# Fitting an antibody Fv to a helix-turn-helix protein

The target is a helix-turn-helix domain protein from Microbacterium: MTITATGEHALLTIDEVATELRRTPASVRWLIQDGQLKSGKLGGRRLIRRSDLNAWIEAAFAEAG

The starting binder is an antibody Fv: VH: QVQLVQSGAEVKKPGSSVKVSCKASGGTISEYVISWVRQAPGQGLEWMGWILSSEGETNYAQKFQGRVIITADESSNTAYMELNSLKSEDTAVYYCAKDPGEKDGFGNTILNFYFDIWGQGTMVTVSS VL: DIVLTQTPLSLPVSLGDQASISCRSSQSLLHRLGETFLHWYLQKPGQSPKLLIYKVSNRASGVPDRFSGSGSGTDFTLKISRVEAEDLGVYFCSQDTYIDQITFGAGTKLELK

The two are predicted to dock like this:
């Protein structure tokens, strides 16, 4: 199941995020539960904004002090 | 080092099914992405699907969706590939292969699809 | 699916020659995570494929330094600086940019003249 979208307001499923990150859905759920990756519910489905995914990726490349 | 040992050669009739096994030693099969790849005689390599049984994840190439079932049995440390409704075009050597088993700093799986260890291959011949 | 085109399909060599094998993809293999998932295997007659190079340029364990990989985007090259008899066989490139669409090139046969 794919929600094809462009732009930073696009909505992604957990499976789509897992595929893009080359991780398992369980790993993505872990990131959400740990508070690292922001998500929300829409129509009973947990979805991730592309902008929030992008922010998570950018944060992972930032050095921590 | 992990080793993958596959079941022996099989001769099958069209319309039947085959189930090939892939037993791991020197490692735990559920910790790796196990892929199945086939090679028809004189042909190149064709990916069929993968399993990561520790996380309950499977994925099948679209060409084989509905005909292939990939499973693993932790107690026997063995992965299986079952191909149904066999046709003569399914005559090939079937390989299992494992990824390196990479984890991130939190212990979460990172998926890789370069295969550092391959089984020896299982010839499946489909003929009348 | 992403198509990988290898050239040449057959590469006759003398022992000691430098060999160069090309793999071209139908679209860029650069992943947004900054890596390129392009790999090389050698299959000797009667044997399983053996990993040589992963992620463009990383040699797998036990692979001699006469093997090198390079490239980016759509164009990739495997080089063998001095061909030895044990290097003869069929070389395949593979890619897994999308984890549900793993594909292989058709192969390049490295053989003696």
């Amino acid at each position: 199941m794919t929600i094809t979208a462009t732009g930073e307001h696009a909505l992604l499923t957990i499976d789509e995020v897992a595929t893009e990150l080359r991780r398992t859905p369980a790993s993505v759920r872990w990131l959400i539960q740990d508070g690292q990756l922001k998500s929300g519910k829409l129509g009973g489905r947990r979805l991730i904004r592309r902008s929030d995914l992008n922010a998570w990726i950018e944060a992972a490349f930032a050095e921590a002090g | 080092q992990v080793q993958l040992v596959q079941s022996g050669a099989e001769v099958k009739k069209p319309g039947s099914s085959v189930k090939v096994s892939c037993k791991a030693s020197g490692g735990t099969i559920s910790e790796y992405v196990i892929s199945w790849v086939r090679q028809a005689p004189g042909q190149g390599l064709e990916w069929m699907g993968w399993i990561l049984s520790s996380e309950g994840e499977t994925n099948y190439a679209q060409k084989f969706q509905g005909r292939v079932i990939i499973t693993a049995d932790e107690s026997s440390n063995t992965a299986y590939m079952e191909l149904n409704s066999l046709k003569s075009e399914d005559t090939a050597v079937y390989y299992c292969a494992k990824d390196p088993g990479e984890k991130d700093g939190f212990g979460n799986t990172i998926l890789n699809f370069y295969f550092d260890i391959w089984g020896q291959g299982t010839m499946v011949t489909v003929s009348s | 699916d992403i198509v990988l085109t290898q050239t040449p399909l057959s590469l006759p060599v003398s022992l000691g020659d430098q060999a160069s094998i090309s793999c071209r993809s139908s679209q860029s293999l650069l992943h947004r995570l900054g890596e390129t998932f392009l790999h090389w295997y050698l299959q000797k007659p009667g044997q399983s494929p053996k990993l040589l190079i992963y992620k463009v340029s990383n040699r797998a364990s036990g692979v001699p330094d006469r093997f090198s990989g390079s490239g980016s985007g759509t164009d990739f090259t495997l080089k063998i600086s001095r061909v030895e008899a044990e290097d003869l066989g069929v070389y395949f490139c593979s890619q897994d940019t999308y984890i549900d669409q793993i594909t292989f090139g058709a192969g390049t046969k490295l053989e003696l003249k």

The site centers on the target loop Arg22–Arg23–Thr24 and its flanking helices, with a further helical patch running from Arg50 to Phe61. Binder residues carry H: for heavy or L: for light, target residues have no prefix, and numbering is sequential along each chain. All structures and binding outcomes here are computed, not measured.

Initially, Arg22 forms a salt bridge with L:Asp96 and a backbone hydrogen bond with H:Leu111, while Arg23 pairs with H:Asp104. Each mutant is built on the best design so far, called the parent sequence.

## Mutant 1

Together, H:Phe113Tyr, L:His31Phe, L:Phe37Ile and L:Ile99Phe produce far weaker predicted binding. The original residues, in CDR-H3, CDR-L1 and CDR-L3, all border Arg22, although H:Phe113 only grazes it. Reshaping so much of the arginine's surroundings may spoil the fit, but the mutant cannot be placed reliably on the target. The starting design remains the parent.

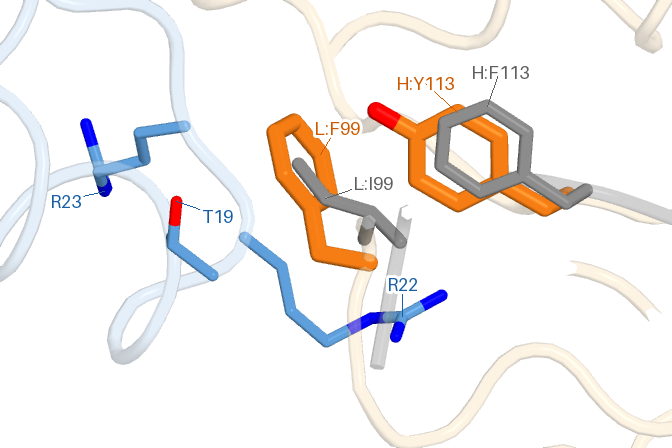
L:Ile99Phe and H:Phe113Tyr are overlaid on the parent's pose near Thr19, Arg22 and Arg23, with old side chains gray, new ones orange and target residues blue. Each close-up shows one of several predicted models, with close polar atoms joined by dashes; only those that persist from model to model count as bonds in the text.

## Mutant 2

The mutant carrying H:Glu57Leu, H:Thr109Leu, L:Ile99Thr and L:Asp100Pro is predicted to bind better. In CDR-H2, H:Leu57 keeps the contact with Pro25 and adds Asp15, an acidic neighbor that plausibly suits leucine better than glutamate. In CDR-H3, H:Leu109 only brushes Thr24, against which threonine rested. In CDR-L3, L:Thr99 retains Thr19 and Arg22, while neither residue at L:100 makes a steady contact.

Elsewhere, H:Trp50 and H:Phe113 settle against Thr19, while H:Phe106 leaves Trp30 and H:Asn108 leaves Ser27. No single swap can take the credit, and all four carry forward.

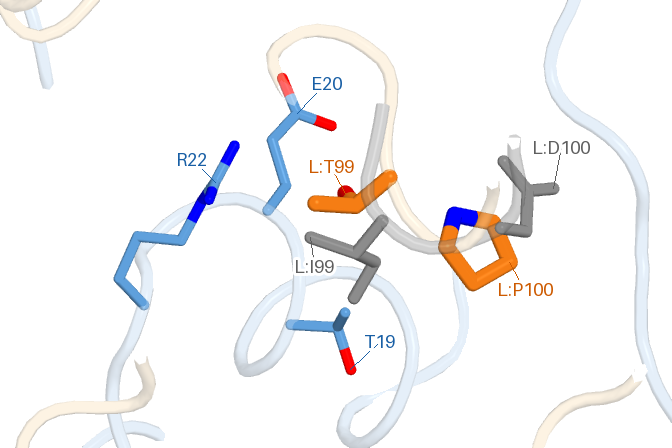
L:Ile99Thr and L:Asp100Pro appear with Thr19, Glu20 and Arg22, the old binder overlaid on the new pose.

## Mutant 3

If H:Asn108Leu goes ahead, the parent sequence is expected to remain the better binder. This CDR-H3 asparagine has no steady partner, whereas leucine lies against Ser27 and Trp30. However, H:Trp50 and H:Phe113 lose Thr19, and H:Leu57 loses Asp15. The new hydrophobic contact may draw the binder away from more useful ones, and the swap is dropped.

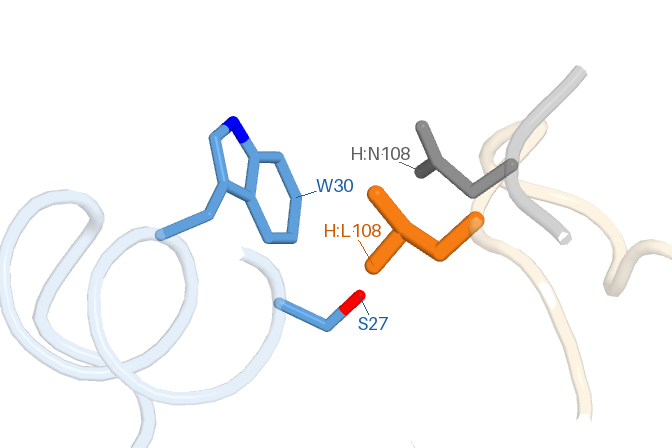
H:Asn108Leu appears with Ser27 and Trp30, the old binder overlaid on the new pose.

## Mutant 4

The modelled effect of H:Trp50Gln is reduced target engagement relative to the parent. The CDR-H2 tryptophan rests on Thr19, but the smaller, polar glutamine finds no lasting contact. H:Phe113 and L:Thr99 also lose Thr19, and H:Leu57 loses Asp15, suggesting that the broad indole ring supports this side of the interface. Tryptophan stays.

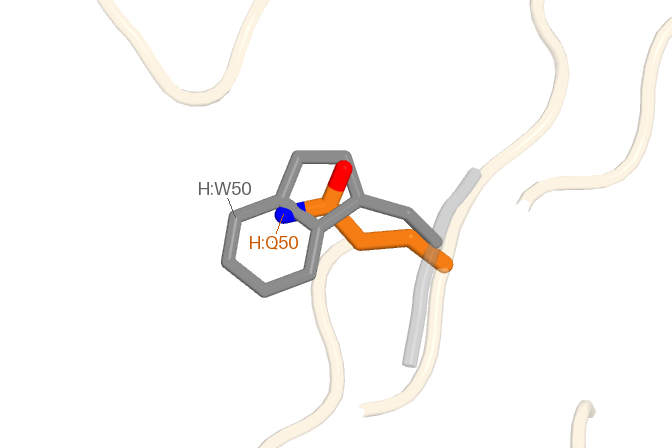
H:Trp50Gln is shown with the old binder overlaid on the new pose.

## Mutant 5

Against the parent sequence, the mutant with H:Glu55Asp and H:Phe106Arg wins on predicted affinity. In CDR-H2, H:Glu55 lay against Thr24 and Pro25. The shorter aspartate keeps Pro25, hydrogen-bonds to the Ala26 backbone and forms a salt bridge with Arg29, while nearby H:Leu52 gains Thr24.

In CDR-H3, H:Arg106 just reaches Trp30, where phenylalanine had no steady contact. The aspartate's polar bonds offer the likelier explanation, though the swaps are not tested separately. Both join the parent.

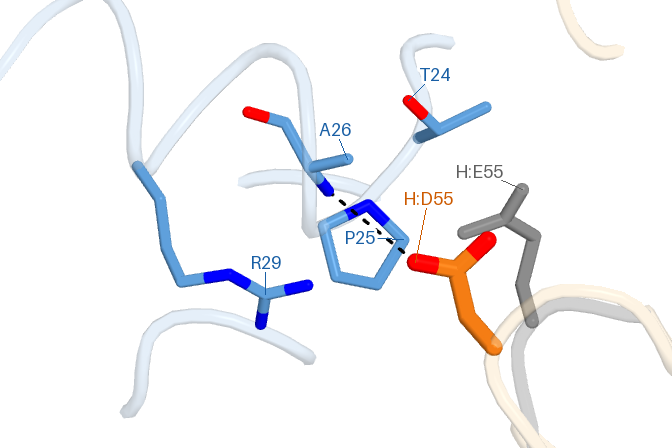
H:Glu55Asp is shown beside Thr24, Pro25, Ala26 and Arg29.

## Mutant 6

Per the model, H:Asp55Trp probably lowers affinity sharply. Tryptophan spreads over Thr24, Pro25 and Ala26, but the backbone hydrogen bond and the Arg29 salt bridge disappear, and H:Leu52 loses Thr24. This CDR-H2 position seems to value a well-placed carboxylate above extra surface, so aspartate is kept.

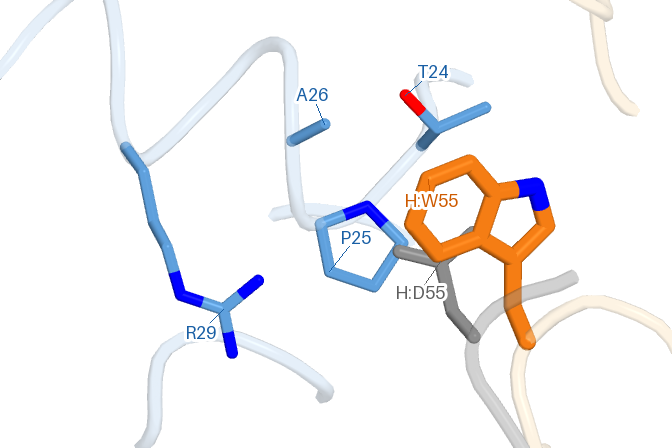
H:Asp55Trp is shown beside Thr24, Pro25, Ala26 and Arg29.

## Mutant 7

What H:Phe113Leu produces is much weaker predicted binding. The CDR-H3 phenylalanine now presses against Arg22, which leucine scarcely reaches. Other contacts appear, including L:His31 with Arg22, but H:Trp50 loses Thr19 and H:Asp55 loses its salt bridge. Aromatic rings pair well with arginine, and this one may also steady the overall pose. The parent is unchanged.

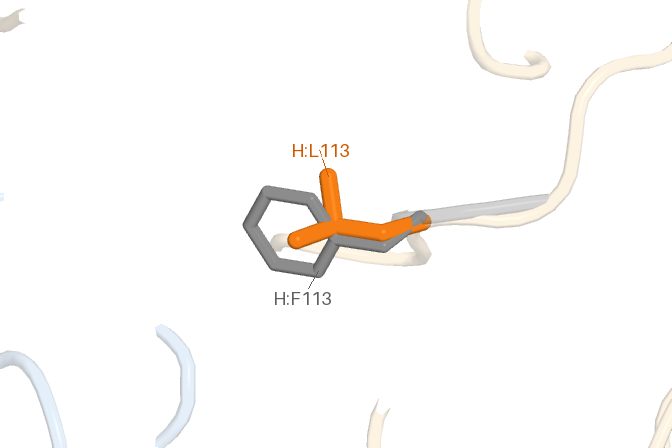
H:Phe113Leu is shown with the old binder overlaid on the new pose.

## Mutant 8

The mutant combining H:Asp55Phe, L:Asp96Gln, L:Thr99His and L:Pro100Leu is expected to bind far worse. It removes the acidic partners of Arg29 and Arg22, in CDR-H2 and CDR-L3 respectively, and alters two residues that skim Thr19. Lost charge pairing is a reasonable suspect, but no trustworthy complex emerges to confirm it. None of the swaps is kept.

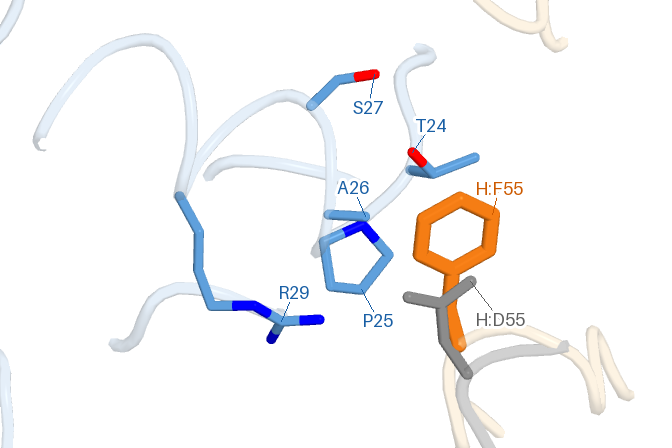
H:Asp55Phe is overlaid on the parent's pose near Thr24, Pro25, Ala26, Ser27 and Arg29.

## Mutant 9

If L:Thr97Ile and L:Thr99Ile go ahead, the parent sequence is predicted to stay the stronger binder. Locally, CDR-L3 turns glancing contacts into firmer ones: the L:Ile97 backbone hydrogen-bonds to Arg22, and L:Ile99 sits against Thr19 and Arg22. Across the interface, however, H:Leu52 loses Thr24 and H:Asp55 loses its bridge to Arg29. Those losses may outweigh the gains, and both threonines stay.

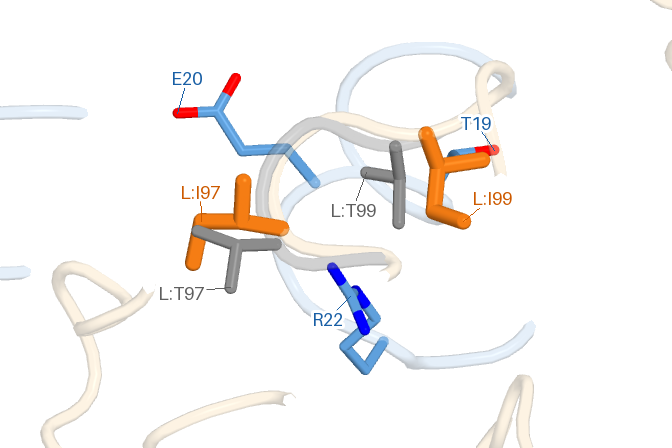
L:Thr97Ile and L:Thr99Ile are shown with Thr19, Glu20 and Arg22.

## Mutant 10

The computed effect of H:Leu52Pro with H:Asn59Tyr is greatly reduced engagement. Both lie in CDR-H2. Tyrosine hydrogen-bonds to Thr19, which asparagine only grazed, but proline gives up leucine's contact with Thr24. Proline also restricts the backbone and might distort the loop, although either swap could be responsible. Both are discarded.

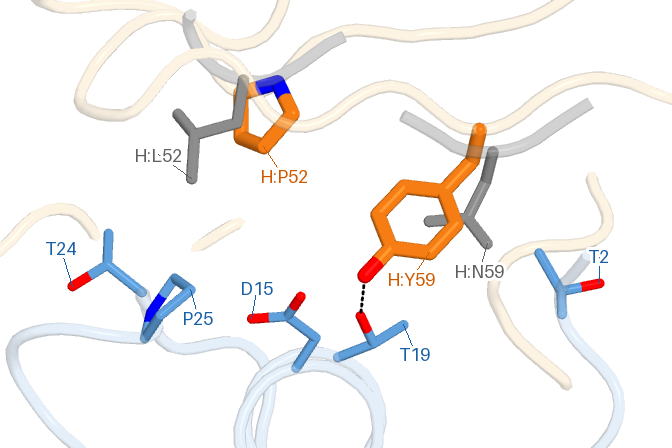
H:Leu52Pro and H:Asn59Tyr are shown with Thr2, Asp15, Thr19, Thr24 and Pro25.

## Mutant 11

Against the parent sequence, the mutant with H:Asn59Val, H:Leu111Asp, L:Arg32Gln and L:Asp96Phe loses heavily on predicted affinity. In the parent, H:Leu111 of CDR-H3 lies along Arg22 and Arg23, L:Asp96 pairs with Arg22, and L:Arg32 of CDR-L1 bonds to Glu20 and Asn54. H:Asn59 is only marginally involved. Disturbing several anchors together may explain the loss, but the new contacts cannot be assigned with confidence. The parent stands.

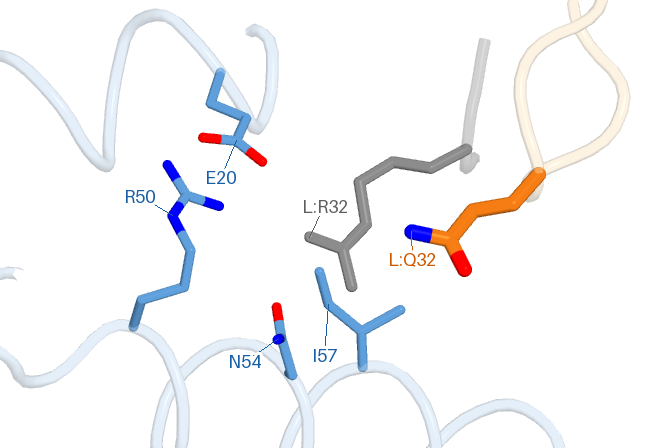
L:Arg32Gln is overlaid on the parent's pose near Glu20, Arg50, Asn54 and Ile57.

## Mutant 12

Per the model, combining H:Asp104Asn, H:Leu109Val, H:Phe113Gly and L:Asp96Phe probably lowers affinity severely. These CDR-H3 and CDR-L3 swaps remove the charges facing Arg23 and Arg22, delete a ring beside Arg22 and shorten the leucine now resting on Thr24. The basic loop presumably loses much of its complementary surface, though no dependable pose is found. The set is rejected.

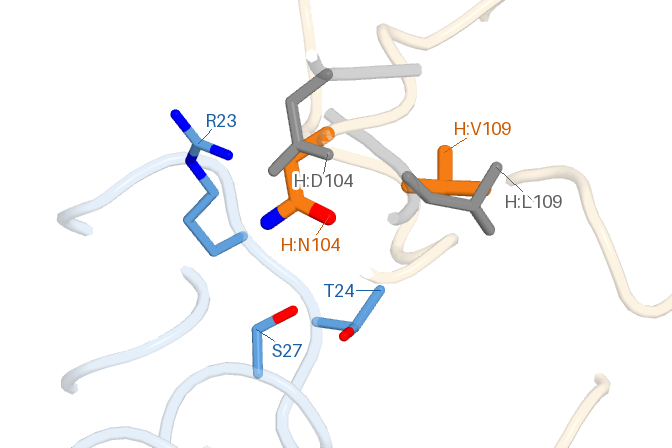
H:Leu109Val and H:Asp104Asn are overlaid on the parent's pose near Arg23, Thr24 and Ser27.

## Mutant 13

What L:Arg32Ser and L:Phe37Tyr produce is essentially unaltered predicted binding. In CDR-L1, serine gives up the Glu20 salt bridge and Asn54 hydrogen bond, but it also removes a positive charge close to Arg50. Tyrosine preserves the aromatic contact with Arg22, while L:His31 gains packing against Glu20 and L:Thr99 against Thr19. Gains and losses may cancel, and the parent is retained.

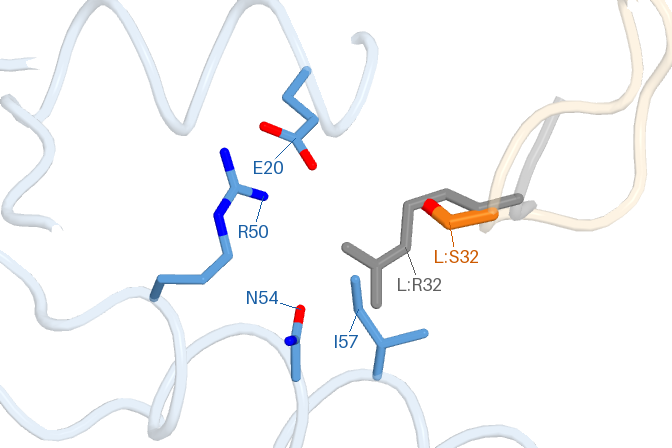
L:Arg32Ser is shown with Glu20, Arg50, Asn54 and Ile57.

## Mutant 14

The mutant pairing H:Leu109Ile with L:Asp96Tyr is predicted to bind much worse. One swap changes the branching of the CDR-H3 side chain on Thr24, and the other replaces Arg22's CDR-L3 salt-bridge partner with a bulky neutral ring. The latter is chemically more drastic, but with the binding geometry uncertain, blame remains an inference. Neither carries forward.

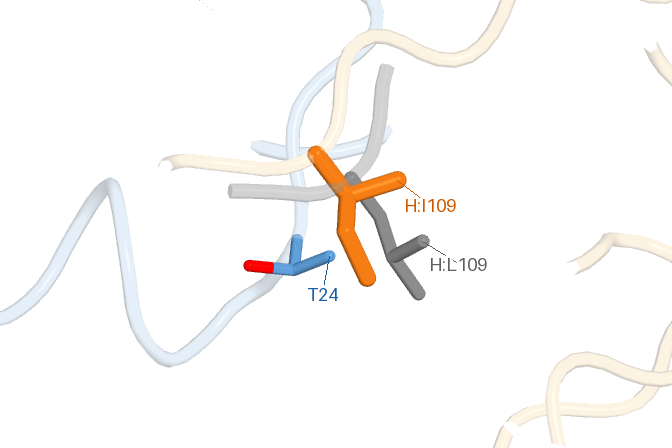
H:Leu109Ile is shown beside Thr24.

## Mutant 15

If H:Leu52Pro, H:Arg106Ser, L:Phe37Lys and L:Asp96Asn go ahead, the parent sequence is expected to be the better binder by far. The heavy-chain swaps alter residues at Thr24 and near Trp30. The light-chain swaps neutralize Arg22's acidic partner and turn its aromatic neighbor into a positive charge, which could repel it. No reliable structure is available to check this, and the parent is kept.

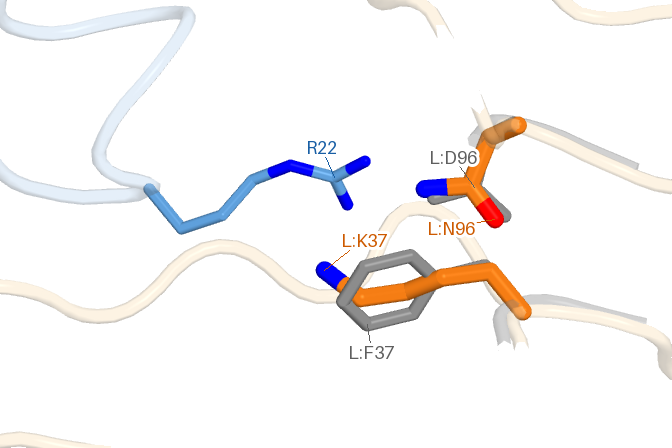
L:Phe37Lys and L:Asp96Asn are overlaid on the parent's pose near Arg22.

## Mutant 16

The modelled effect of L:Leu33Phe is improved engagement relative to the parent. In CDR-L1, leucine touched only Leu21, whereas phenylalanine also reaches Ile57 and Phe61. The larger ring appears to cover this hydrophobic patch more fully.

L:Arg32 gains a salt bridge with Glu58, L:Thr99 hydrogen-bonds to the Thr19 backbone, and L:Pro100 settles against Thr19, although L:His31 loses a hydrogen bond to the Glu20 backbone. The swap is adopted.

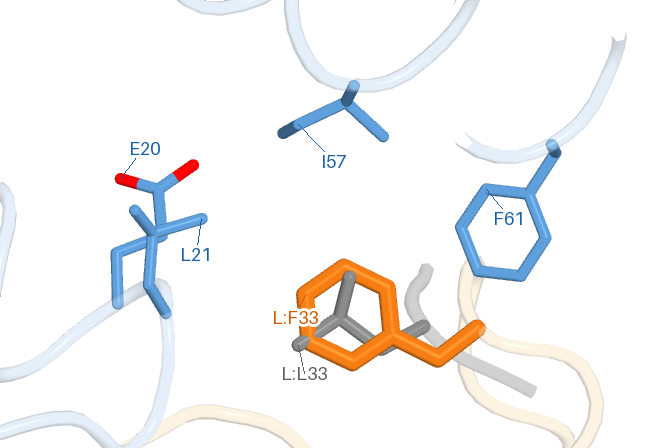
L:Leu33Phe is shown with Glu20, Leu21, Ile57 and Phe61.

## The resulting design

Mutant 16 is the best design overall, with far better predicted binding than the start. It carries H:Glu55Asp, H:Glu57Leu, H:Phe106Arg, H:Thr109Leu, L:Leu33Phe, L:Ile99Thr and L:Asp100Pro.

Its sequence is: VH: QVQLVQSGAEVKKPGSSVKVSCKASGGTISEYVISWVRQAPGQGLEWMGWILSSDGLTNYAQKFQGRVIITADESSNTAYMELNSLKSEDTAVYYCAKDPGEKDGRGNLILNFYFDIWGQGTMVTVSS VL: DIVLTQTPLSLPVSLGDQASISCRSSQSLLHRFGETFLHWYLQKPGQSPKLLIYKVSNRASGVPDRFSGSGSGTDFTLKISRVEAEDLGVYFCSQDTYTPQITFGAGTKLELK

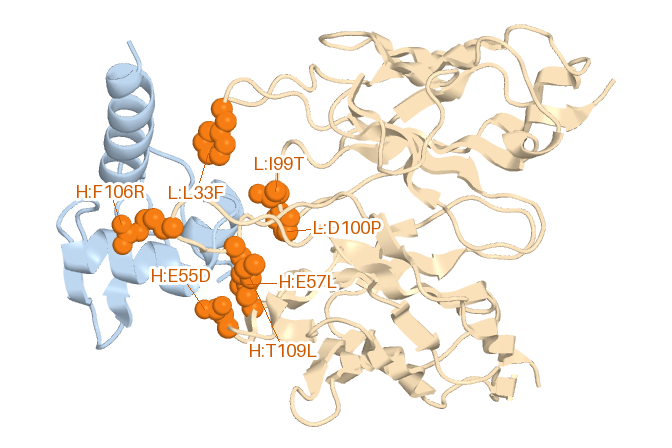
The final complex shows the target in pale blue, the binder in pale orange and side chains that differ from the start as orange spheres.

## What this target wants

The predictions favor surrounding the target's basic loop with acids and nonpolar surfaces. L:Asp96 pairs with Arg22, H:Asp104 pairs with Arg23, and H:Leu111 lies along both. Aromatic rings at H:113 and L:37 flank Arg22, and leucine is a poor substitute at H:113. Every mutant lacking L:Asp96 has far weaker predicted binding, although each also carries other swaps.

In CDR-H2, the models favor tryptophan at H:50 against Thr19 and a short acid at H:55 for the Ala26 backbone and Arg29. Leucines at H:52, H:57 and H:109 cover Thr24 and Pro25, though their separate contributions are untested. In CDR-L1, an aromatic ring at L:33 suits Leu21, Ile57 and Phe61, while L:32 appears more tolerant.

The predictions argue against neutralizing the acidic anchors, placing bulky rings at H:55 or shrinking those at H:50 and H:113. They also disfavor new hydrophobic contacts that come at the expense of CDR-H2's hold on the target.